# Shaping a nanobody against an Actinomadura acyl carrier protein

The target is an acyl carrier protein from Actinomadura, one of a family of small proteins that hold growing chains during fatty acid and polyketide synthesis. The site is mostly helical, with exposed hydrophobic side chains among charged ones, and takes in a neighbouring loop.

Target sequence: MDGGQAHKLVAQAIERLTPDVDLGTLDDQADLRDELALDSIDFLVFVDMIGKQVGHLIQEYDYPVLTTVGGCVDYLQEQGSGSYVHTWS

Starting nanobody (VHH): QVKLEESGGGSVQAGGSLRLSCAASGHISSLYVMGWFRQVPGKEREGVARILSRLGATWYADSVRDRFTISQDNAKNTVYLQMNSLKLEDTAIYYCTLVNIDDDYSYRSPPVWGQGTQVTVSS

Co-folded model of the target and the binder:
């Protein structure tokens, strides 16, 4: 998916966790857990939301990428594109 | 209402292992988080490990990462905490918890707490 779609999905996920937050005020590189005061359940739910968008369980080694808006957008663009089949041609 | 039955606590020497179990019954949603907090008397409860049902995403406190492993048997609504390489600072009361979550993530129940299980690590 493109960056605009990815950003929209990330914004929707954050809004479900913390509906009072204005994403326009968040630095794309700020740690979401700190900025939004997410506890461990909030983060697991966030990971589940992203996992449903990409269609699989997100591995723990990818969690550090998902701690920022920019990282989530990048992750969704790579996973949502699903385009590694072009390397087989 | 949700009921939690905990087991597996006890005393062990440092470097040893214990396995905790927690079985949930009652009104349990299709998506829930189970896991453990621990409390040393006079201190706040701290999270130890949690697992989200369905996909099985896990979370660990840094102090226990790579030593403790949480797992689940969804058919029995039961979670297990394998505690290896136990240290003196792991001594605490361990409380099983469950949180029900709506499938659209719009609701998160208050946590349900187990009765607590003493884990004592000695030198």
């Amino acid at each position: 998916m493109d960056g605009g779609q990815a950003h929209k999905l990330v914004a929707q996920a954050i809004e479900r966790l913390t509906p009072d937050v204005d994403l326009g005020t968040l630095d794309d590189q700020a740690d979401l857990r700190d900025e939004l005061a997410l506890d461990s359940i909030d983060f697991l739910v966030f990971v589940d939301m992203i996992g449903k968008q990409v269609g699989h369980l997100i591995q723990e080694y990818d969690y550090p990428v998902l701690t920022t808006v920019g990282g989530c957008v990048d992750y969704l663009q790579e996973q949502g594109s699903g385009s590694y089949v072009h390397t087989w041609s | 209402q949700v009921k939690l039955e905990e087991s597996g606590g006890g005393s062990v020497q440092a470097g040893g292992s214990l396995r905790l179990s927690c079985a949930a019954s009652g009104h349990i949603s299709s998506l829930y988080v189970m896991g453990w907090f621990r409390q040393v008397p006079g201190k706040e409860r701290e999270g130890v490990a949690r697992i989200l049902s369905r996909l099985g995403a896990t979370w660990y406190a840094d102090s226990v990462r790579d030593r403790f492993t949480i797992s689940q048997d969804n058919a029995k609504n039961t979670v297990y905490l394998q505690m290896n390489s136990l240290k003196l600072e792991d001594t605490a009361i361990y409380y099983c918890t469950l949180v029900n979550i709506d499938d659209d993530y719009s609701y998160r129940s208050p946590p349900v707490w187990g009765q607590g299980t003493q884990v004592t690590v000695s030198s």

All structures and binding effects described here are computed predictions, not measurements. Residues are numbered sequentially along each chain, without an antibody scheme.

The binder's three variable loops, CDR1 to CDR3, gather around the target's helix from Ser40 to Lys52. Binder Val33 and Val99 rest on target Ile41, CDR2 extends toward target Leu57 and Tyr63, and CDR3 reaches target Arg16. Each round alters the baseline, meaning the best design so far, and is judged against it.

## CDR3 on the central helix

Round 1 makes Tyr105Pro in the binder, likely giving a poorer binder than the baseline. The tyrosine lies across target Val45, Asp48, Met49 and Lys52 and hydrogen-bonds to Asp48. Proline has neither an aromatic ring nor a hydroxyl, and it constrains the backbone. The variant cannot be placed reliably on the target, so it is only an inference that the starting interface depends on these contacts. Tyr105 stays.

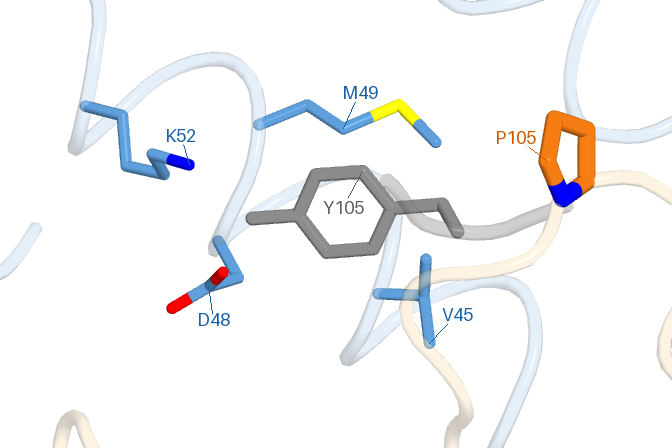
Tyr105Pro laid onto the earlier pose near target Val45, Asp48, Met49 and Lys52, with the old side chain gray, the new one orange and target residues blue. These views use one predicted model apiece and draw its polar contacts as dashes; the text counts only contacts that most of the models share.

## CDR2 at the helix end and adjoining loop

In round 2 the binder undergoes Arg54Ser, and its complex is predicted to form far more readily. The arginine holds a positive charge close to another, on target Lys52. Small, neutral serine instead hydrogen-bonds to target Asp48 and Lys52, so the gain plausibly comes from exchanging repulsion for attraction. Binder Leu55 also gains a backbone hydrogen bond to Asp48 and contact with Lys52, although binder Tyr105 stops packing against Asp48. This variant becomes the baseline.

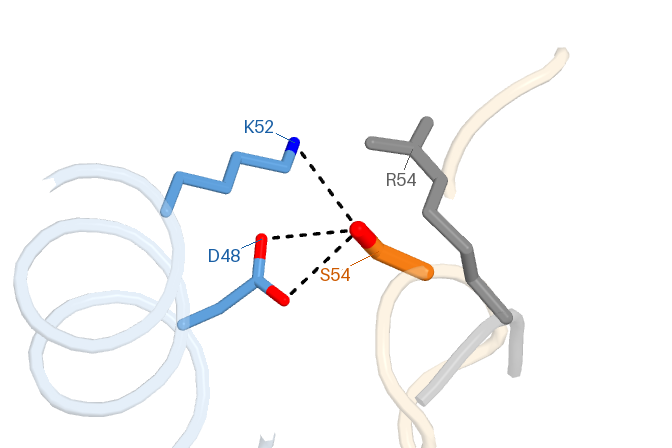
Arg54Ser beside target Asp48 and Lys52.

In round 3, the Leu52Lys variant's predicted affinity decreases. Like leucine, the lysine lies against target Val45 and Asp48, and it adds a salt bridge to Asp48, while binder Ile101 reaches Val45. The contacts alone do not explain the decline. Stripping water from a charged group may cost more here than the salt bridge repays, and the change is dropped.

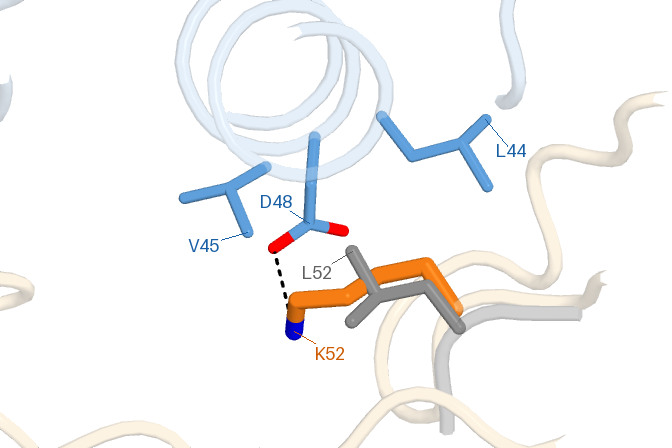
Leu52Lys with target Leu44, Val45 and Asp48.

Round 4 brings Gly56Phe, likely a far poorer binder than the baseline. Glycine only grazes target Leu57, whereas phenylalanine meets target Asp48, Gly51, Lys52, Gly55 and His56 and forms a backbone-to-backbone hydrogen bond with Ile58. However, binder Val33 loses target Ile41, and binder Leu55 loses its hold on target Asp48 and Gly51. The ring seems to make room for itself by shifting the binder, so glycine stays.

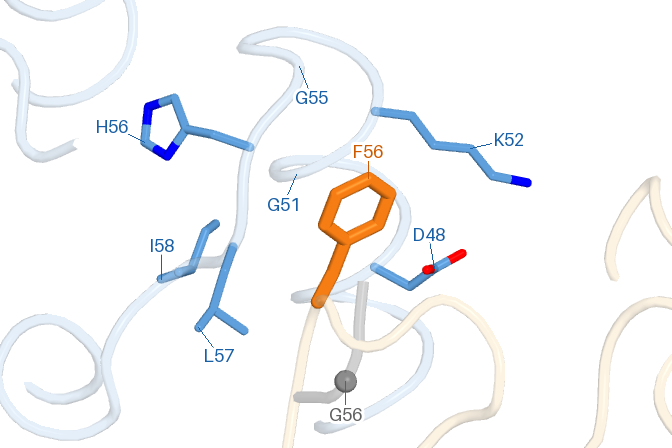
Gly56Phe, with the old binder laid onto the new pose, near target Asp48, Gly51, Lys52 and Gly55 through Ile58.

With Leu52Ile in round 5, the complex is expected to form more readily. Both isomers touch target Val45 and Asp48, and the differences appear elsewhere: binder Arg50, Ile101 and Tyr105 now settle against target Ser40, Val45 and Asp48, respectively. Isoleucine branches closer to the backbone, which may seat the surrounding loops better while keeping this position hydrophobic. The change joins Arg54Ser in the baseline.

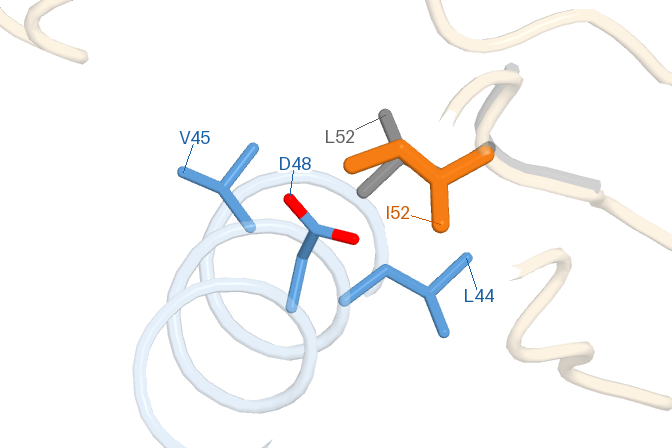
Leu52Ile with target Leu44, Val45 and Asp48.

In round 6, the Leu55Gly variant's computed affinity falls. Leucine covers target Gly51, Lys52 and Leu57 and makes a backbone hydrogen bond to Asp48, while glycine merely skims Asp48 and Leu57. New contacts from binder Ile52 and Tyr105 apparently do not compensate. Removing the side chain altogether probably sacrifices packing and loosens the loop, and Leu55 is retained.

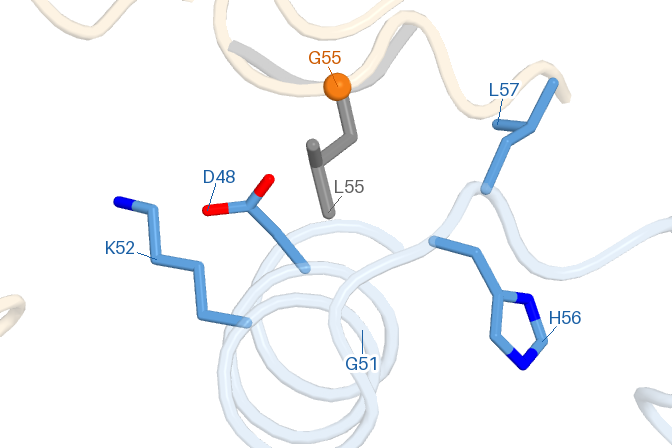
Leu55Gly with target Asp48, Gly51, Lys52, His56 and Leu57.

## The flanks of CDR2 around target Leu44

Round 7 makes Arg50Gly, likely on par with the baseline. Arginine hydrogen-bonds to target Ser40 and leans on Ser40 and Ile41, whereas glycine has only a glancing contact with target Leu44. The arginine's interactions therefore seem to bring little net benefit, perhaps because immobilizing a long, charged side chain has its own cost. The baseline is unchanged.

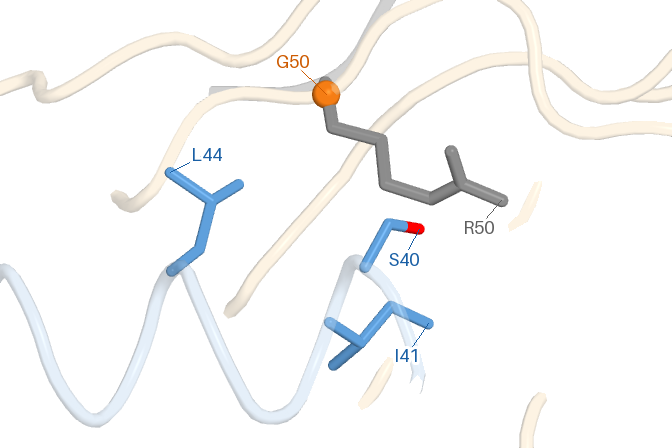
Arg50Gly with target Ser40, Ile41 and Leu44.

If the binder undergoes Ile51Leu, as in round 8, its complex is predicted to form about as readily. Either side chain only brushes target Leu44, and the swap preserves size and hydrophobicity. Ile51 remains in place.

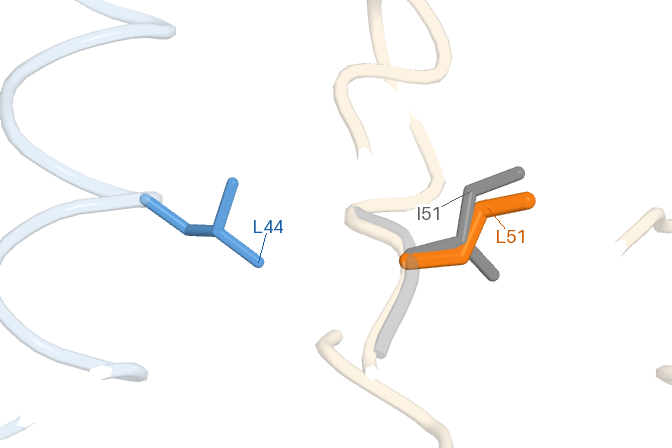
Ile51Leu near target Leu44.

In round 9, the Arg50Val/Thr58Val variant's modelled affinity increases. Binder Val50 trades the arginine's contacts with target Ser40 and Ile41 for hydrophobic packing on Leu44, while binder Val58 keeps threonine's backbone hydrogen bond to target Tyr63. Binder Phe37 and Ile52 gain target Ile41 and Leu44, respectively, and binder Arg108 hydrogen-bonds to the backbone of target Leu17.

In exchange, the hydrogen bonds from binder Ser54 to target Lys52 and from binder Leu55 to target Asp48 disappear, and binder Trp59 leaves Leu44. A better fit over the hydrophobic patch may outweigh these losses, but neither change can be credited alone. Both enter the baseline.

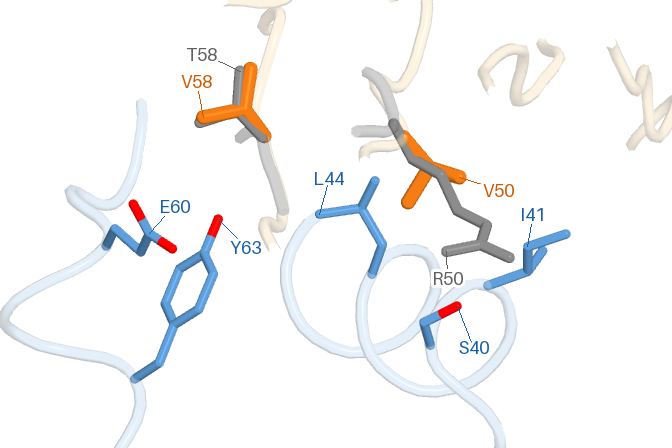
Arg50Val/Thr58Val with target Ser40, Ile41, Leu44, Glu60 and Tyr63.

Round 10 introduces Ala57Phe, likely a much poorer binder than the baseline. Alanine sits lightly against target Leu44, Val47, Leu57, Ile58 and Tyr63. Phenylalanine presses into much of that surface, along with Asp48 and Gly51, but binder Leu55 comes away from target Gly51, Lys52 and Leu57. As at binder position 56, a large ring appears to win contacts at its neighbour's expense. The change is discarded.

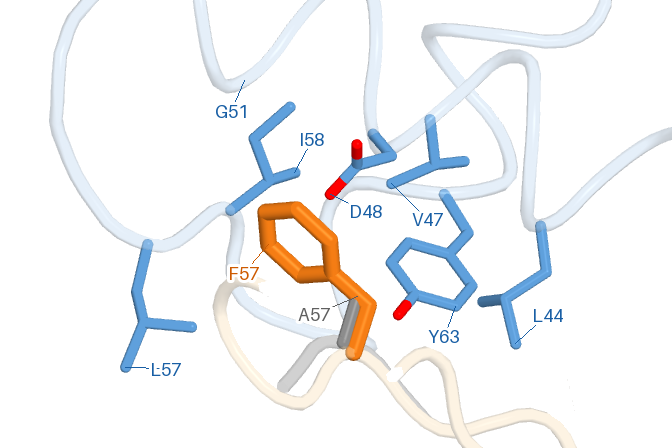
Ala57Phe with target Leu44, Val47, Asp48, Gly51, Leu57, Ile58 and Tyr63.

With Ile51Gln in round 11, the complex is expected to form far less readily. Isoleucine hardly reaches target Leu44, and glutamine makes no lasting contact with the target. Yet binder Ser54 loses its hydrogen bond to target Asp48, and binder Leu55 and Ile101 part from target Gly51 and Val45, respectively. Since leucine is tolerated here, a hydrophobic residue probably supports CDR2 from within the nanobody. Ile51 is kept.

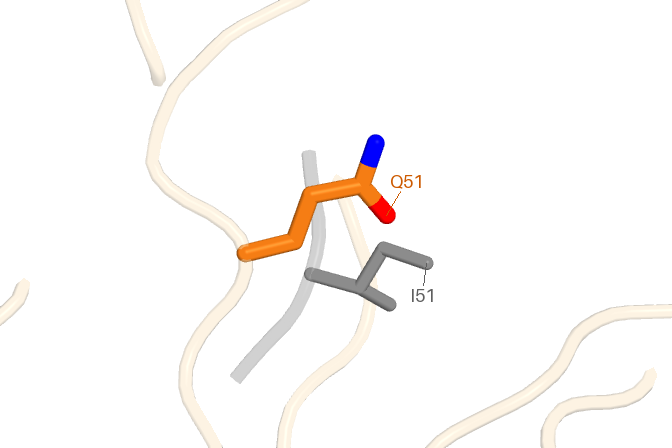
Ile51Gln, with the old binder laid onto the new pose and no target residue near enough to draw.

## The CDR2 tip beside target Leu57

In round 12, the Leu55Lys variant's predicted affinity is maintained. Leucine's contacts with target Gly51, Lys52 and Leu57 give way to contacts with His56 and Leu57. Lysine's hydrocarbon stem can plausibly stand in for leucine while its charge stays in water. The baseline stands.

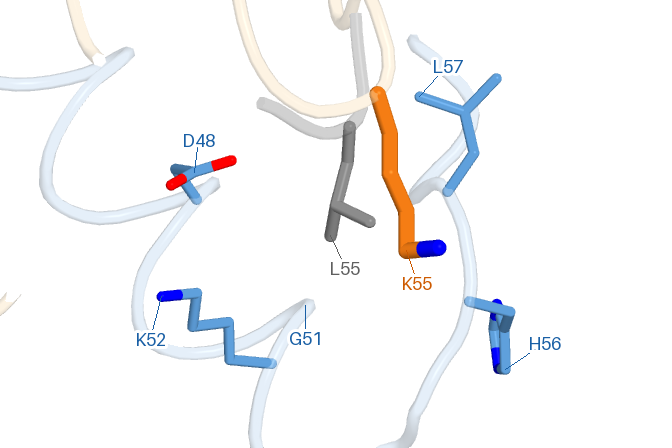
Leu55Lys with target Asp48, Gly51, Lys52, His56 and Leu57.

Round 13 makes Leu55Asn, likely level with the baseline. Of leucine's partners, asparagine keeps only target Leu57. Meanwhile binder Trp59 gains target Tyr63, and binder Ile52 loses target Val45. Taken with glycine and lysine, this suggests that position 55 needs a side chain able to reach target Leu57, with considerable freedom in its chemistry. Leucine stays.

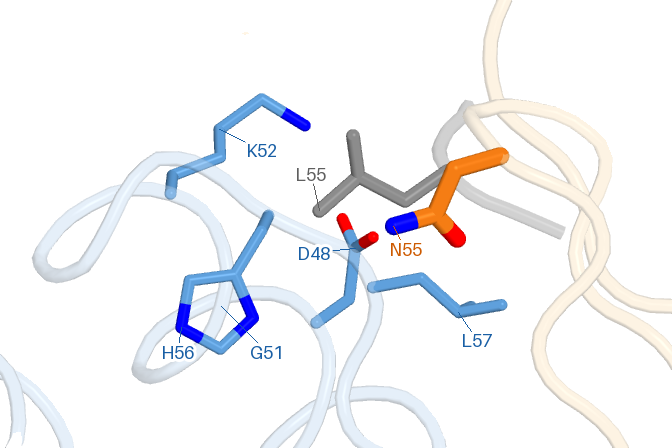
Leu55Asn with target Asp48, Gly51, Lys52, His56 and Leu57.

## CDR3 and CDR2 on either side of the helix

When the binder undergoes Tyr105Pro again in round 14, its complex is predicted to form about as readily as the baseline's. The tyrosine now lies against target Arg16, Val45, Asp48, Met49 and Lys52 and hydrogen-bonds to Asp48 and Lys52. Proline holds no stable contact, and binder Arg108 loses its bond to target Leu17.

Other CDR3 residues appear to compensate: binder Asp102 forms a salt bridge with target Arg16, and binder Tyr107 touches target Leu17 and hydrogen-bonds to Asp42. The change is not adopted, but the contrast with round 1 shows that a substitution's predicted effect depends on the design around it.

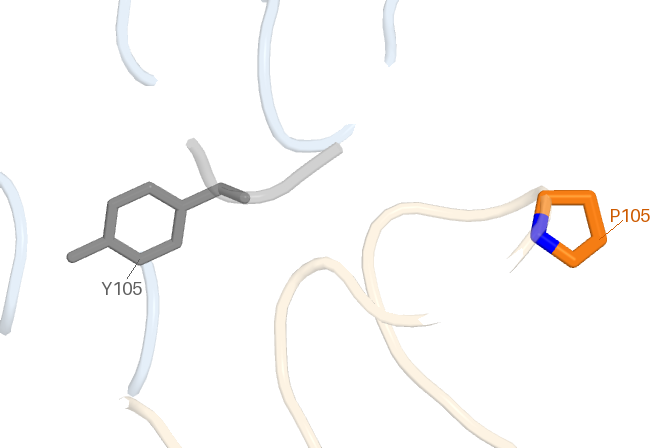
Tyr105Pro, with the old binder laid onto the new pose and no target residue close enough to show.

In round 15, the Ile52Met/Arg108Gly variant's computed affinity decreases. Methionine keeps target Asp48 but lacks isoleucine's contacts with Leu44 and Val45. Glycine forfeits the arginine's salt bridge to target Asp42, hydrogen bond to Leu17 and packing on Val45. Either loss could be responsible, and new hydrogen bonds from binder Ser54 and Tyr107 seem insufficient to offset them. Neither change is kept.

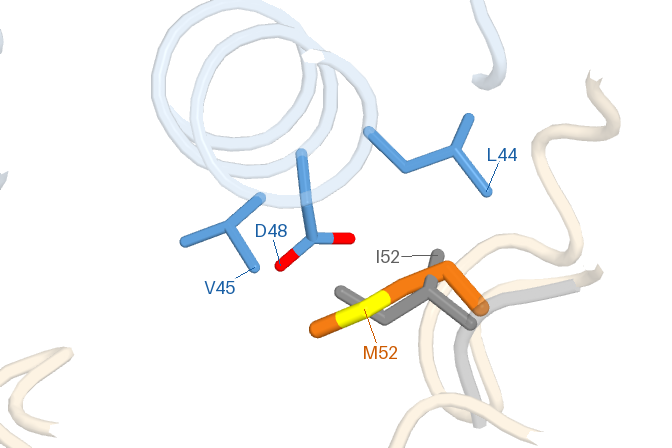
Ile52Met with target Leu44, Val45 and Asp48.

Round 16 brings Ala57Trp/Val99Phe, likely a far poorer binder than the baseline. Tryptophan replaces alanine's light touch with packing on target Val47, Asp48, Gly51, Leu57, Ile58 and Tyr63, and binder Phe99 meets target Ile41 as valine does. Binder Val50 and Arg108 gain contacts, but binder Phe37 loses Ile41, and binder Leu55 loses target Gly51 and Lys52. The resemblance to round 10 suggests crowding at binder position 57, although Phe99 may contribute. Both changes are dropped.

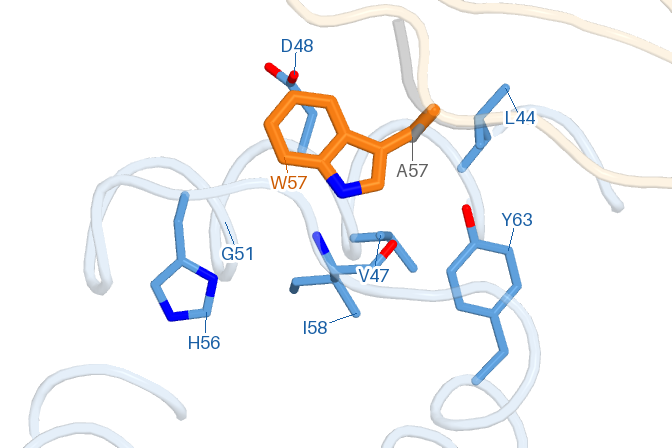
Ala57Trp with target Leu44, Val47, Asp48, Gly51, His56, Ile58 and Tyr63.

With Ala57Gly in round 17, the complex is expected to form about as readily. Glycine retains faint contact with target Leu44, Leu57 and Tyr63, though binder Ile101 slips off target Val45. Smallness seems to matter more here than alanine's methyl group does. The baseline keeps alanine.

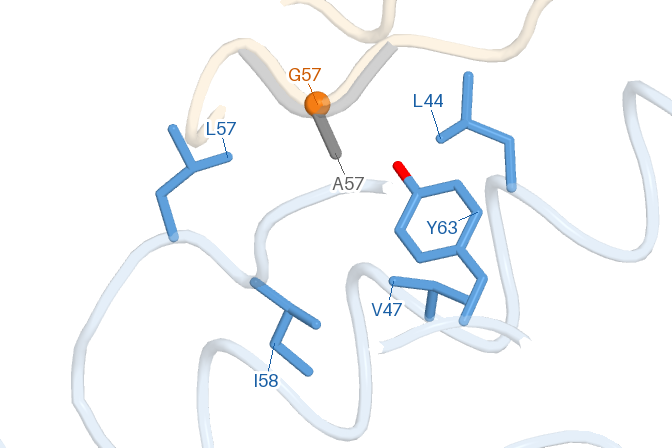
Ala57Gly with target Leu44, Val47, Leu57, Ile58 and Tyr63.

## The interface as a whole

The best design is the round 9 baseline, carrying Arg50Val/Leu52Ile/Arg54Ser/Thr58Val. It is predicted to bind far better than the starting nanobody, and its interface is modelled with confidence.

Final sequence: QVKLEESGGGSVQAGGSLRLSCAASGHISSLYVMGWFRQVPGKEREGVAVIISSLGAVWYADSVRDRFTISQDNAKNTVYLQMNSLKLEDTAIYYCTLVNIDDDYSYRSPPVWGQGTQVTVSS

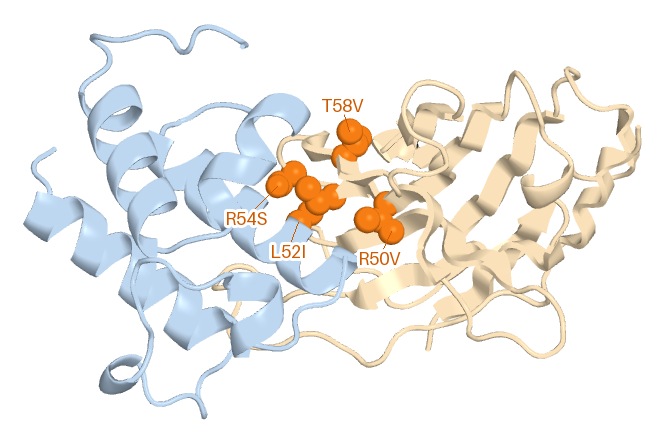
The final complex, with the target pale blue, the binder pale orange and side chains that differ from the start as orange spheres.

The predictions favor compact hydrophobic cover for target Ile41, Leu44 and Val45, supplied by binder Val33, Phe37, Val50, Ile52, Val99 and Ile101. At binder position 52, isoleucine is preferred to leucine, and leucine to lysine. Near target Asp48 and Lys52, they favor a small, neutral hydrogen-bonding residue such as binder Ser54. Val50 and Val58 are supported only as a pair.

Around this core, binder Arg65 and Arg108 pair with target Glu60 and Asp42, and binder Val58, Tyr60 and Asp104 make backbone hydrogen bonds to target Tyr63, Glu60 and Arg16, respectively. Binder Tyr105 covers a broad surface, although the improved design appears able to compensate for its loss.

Within the binder's CDR2, the predictions favor a hydrophobic residue at 51, a side chain that reaches the target at 55, and small residues at 56 and 57. They argue against positive charge at 52 or 54, glutamine at 51, glycine at 55, and aromatic rings at 56 or 57, where added contacts come at the expense of the existing fit.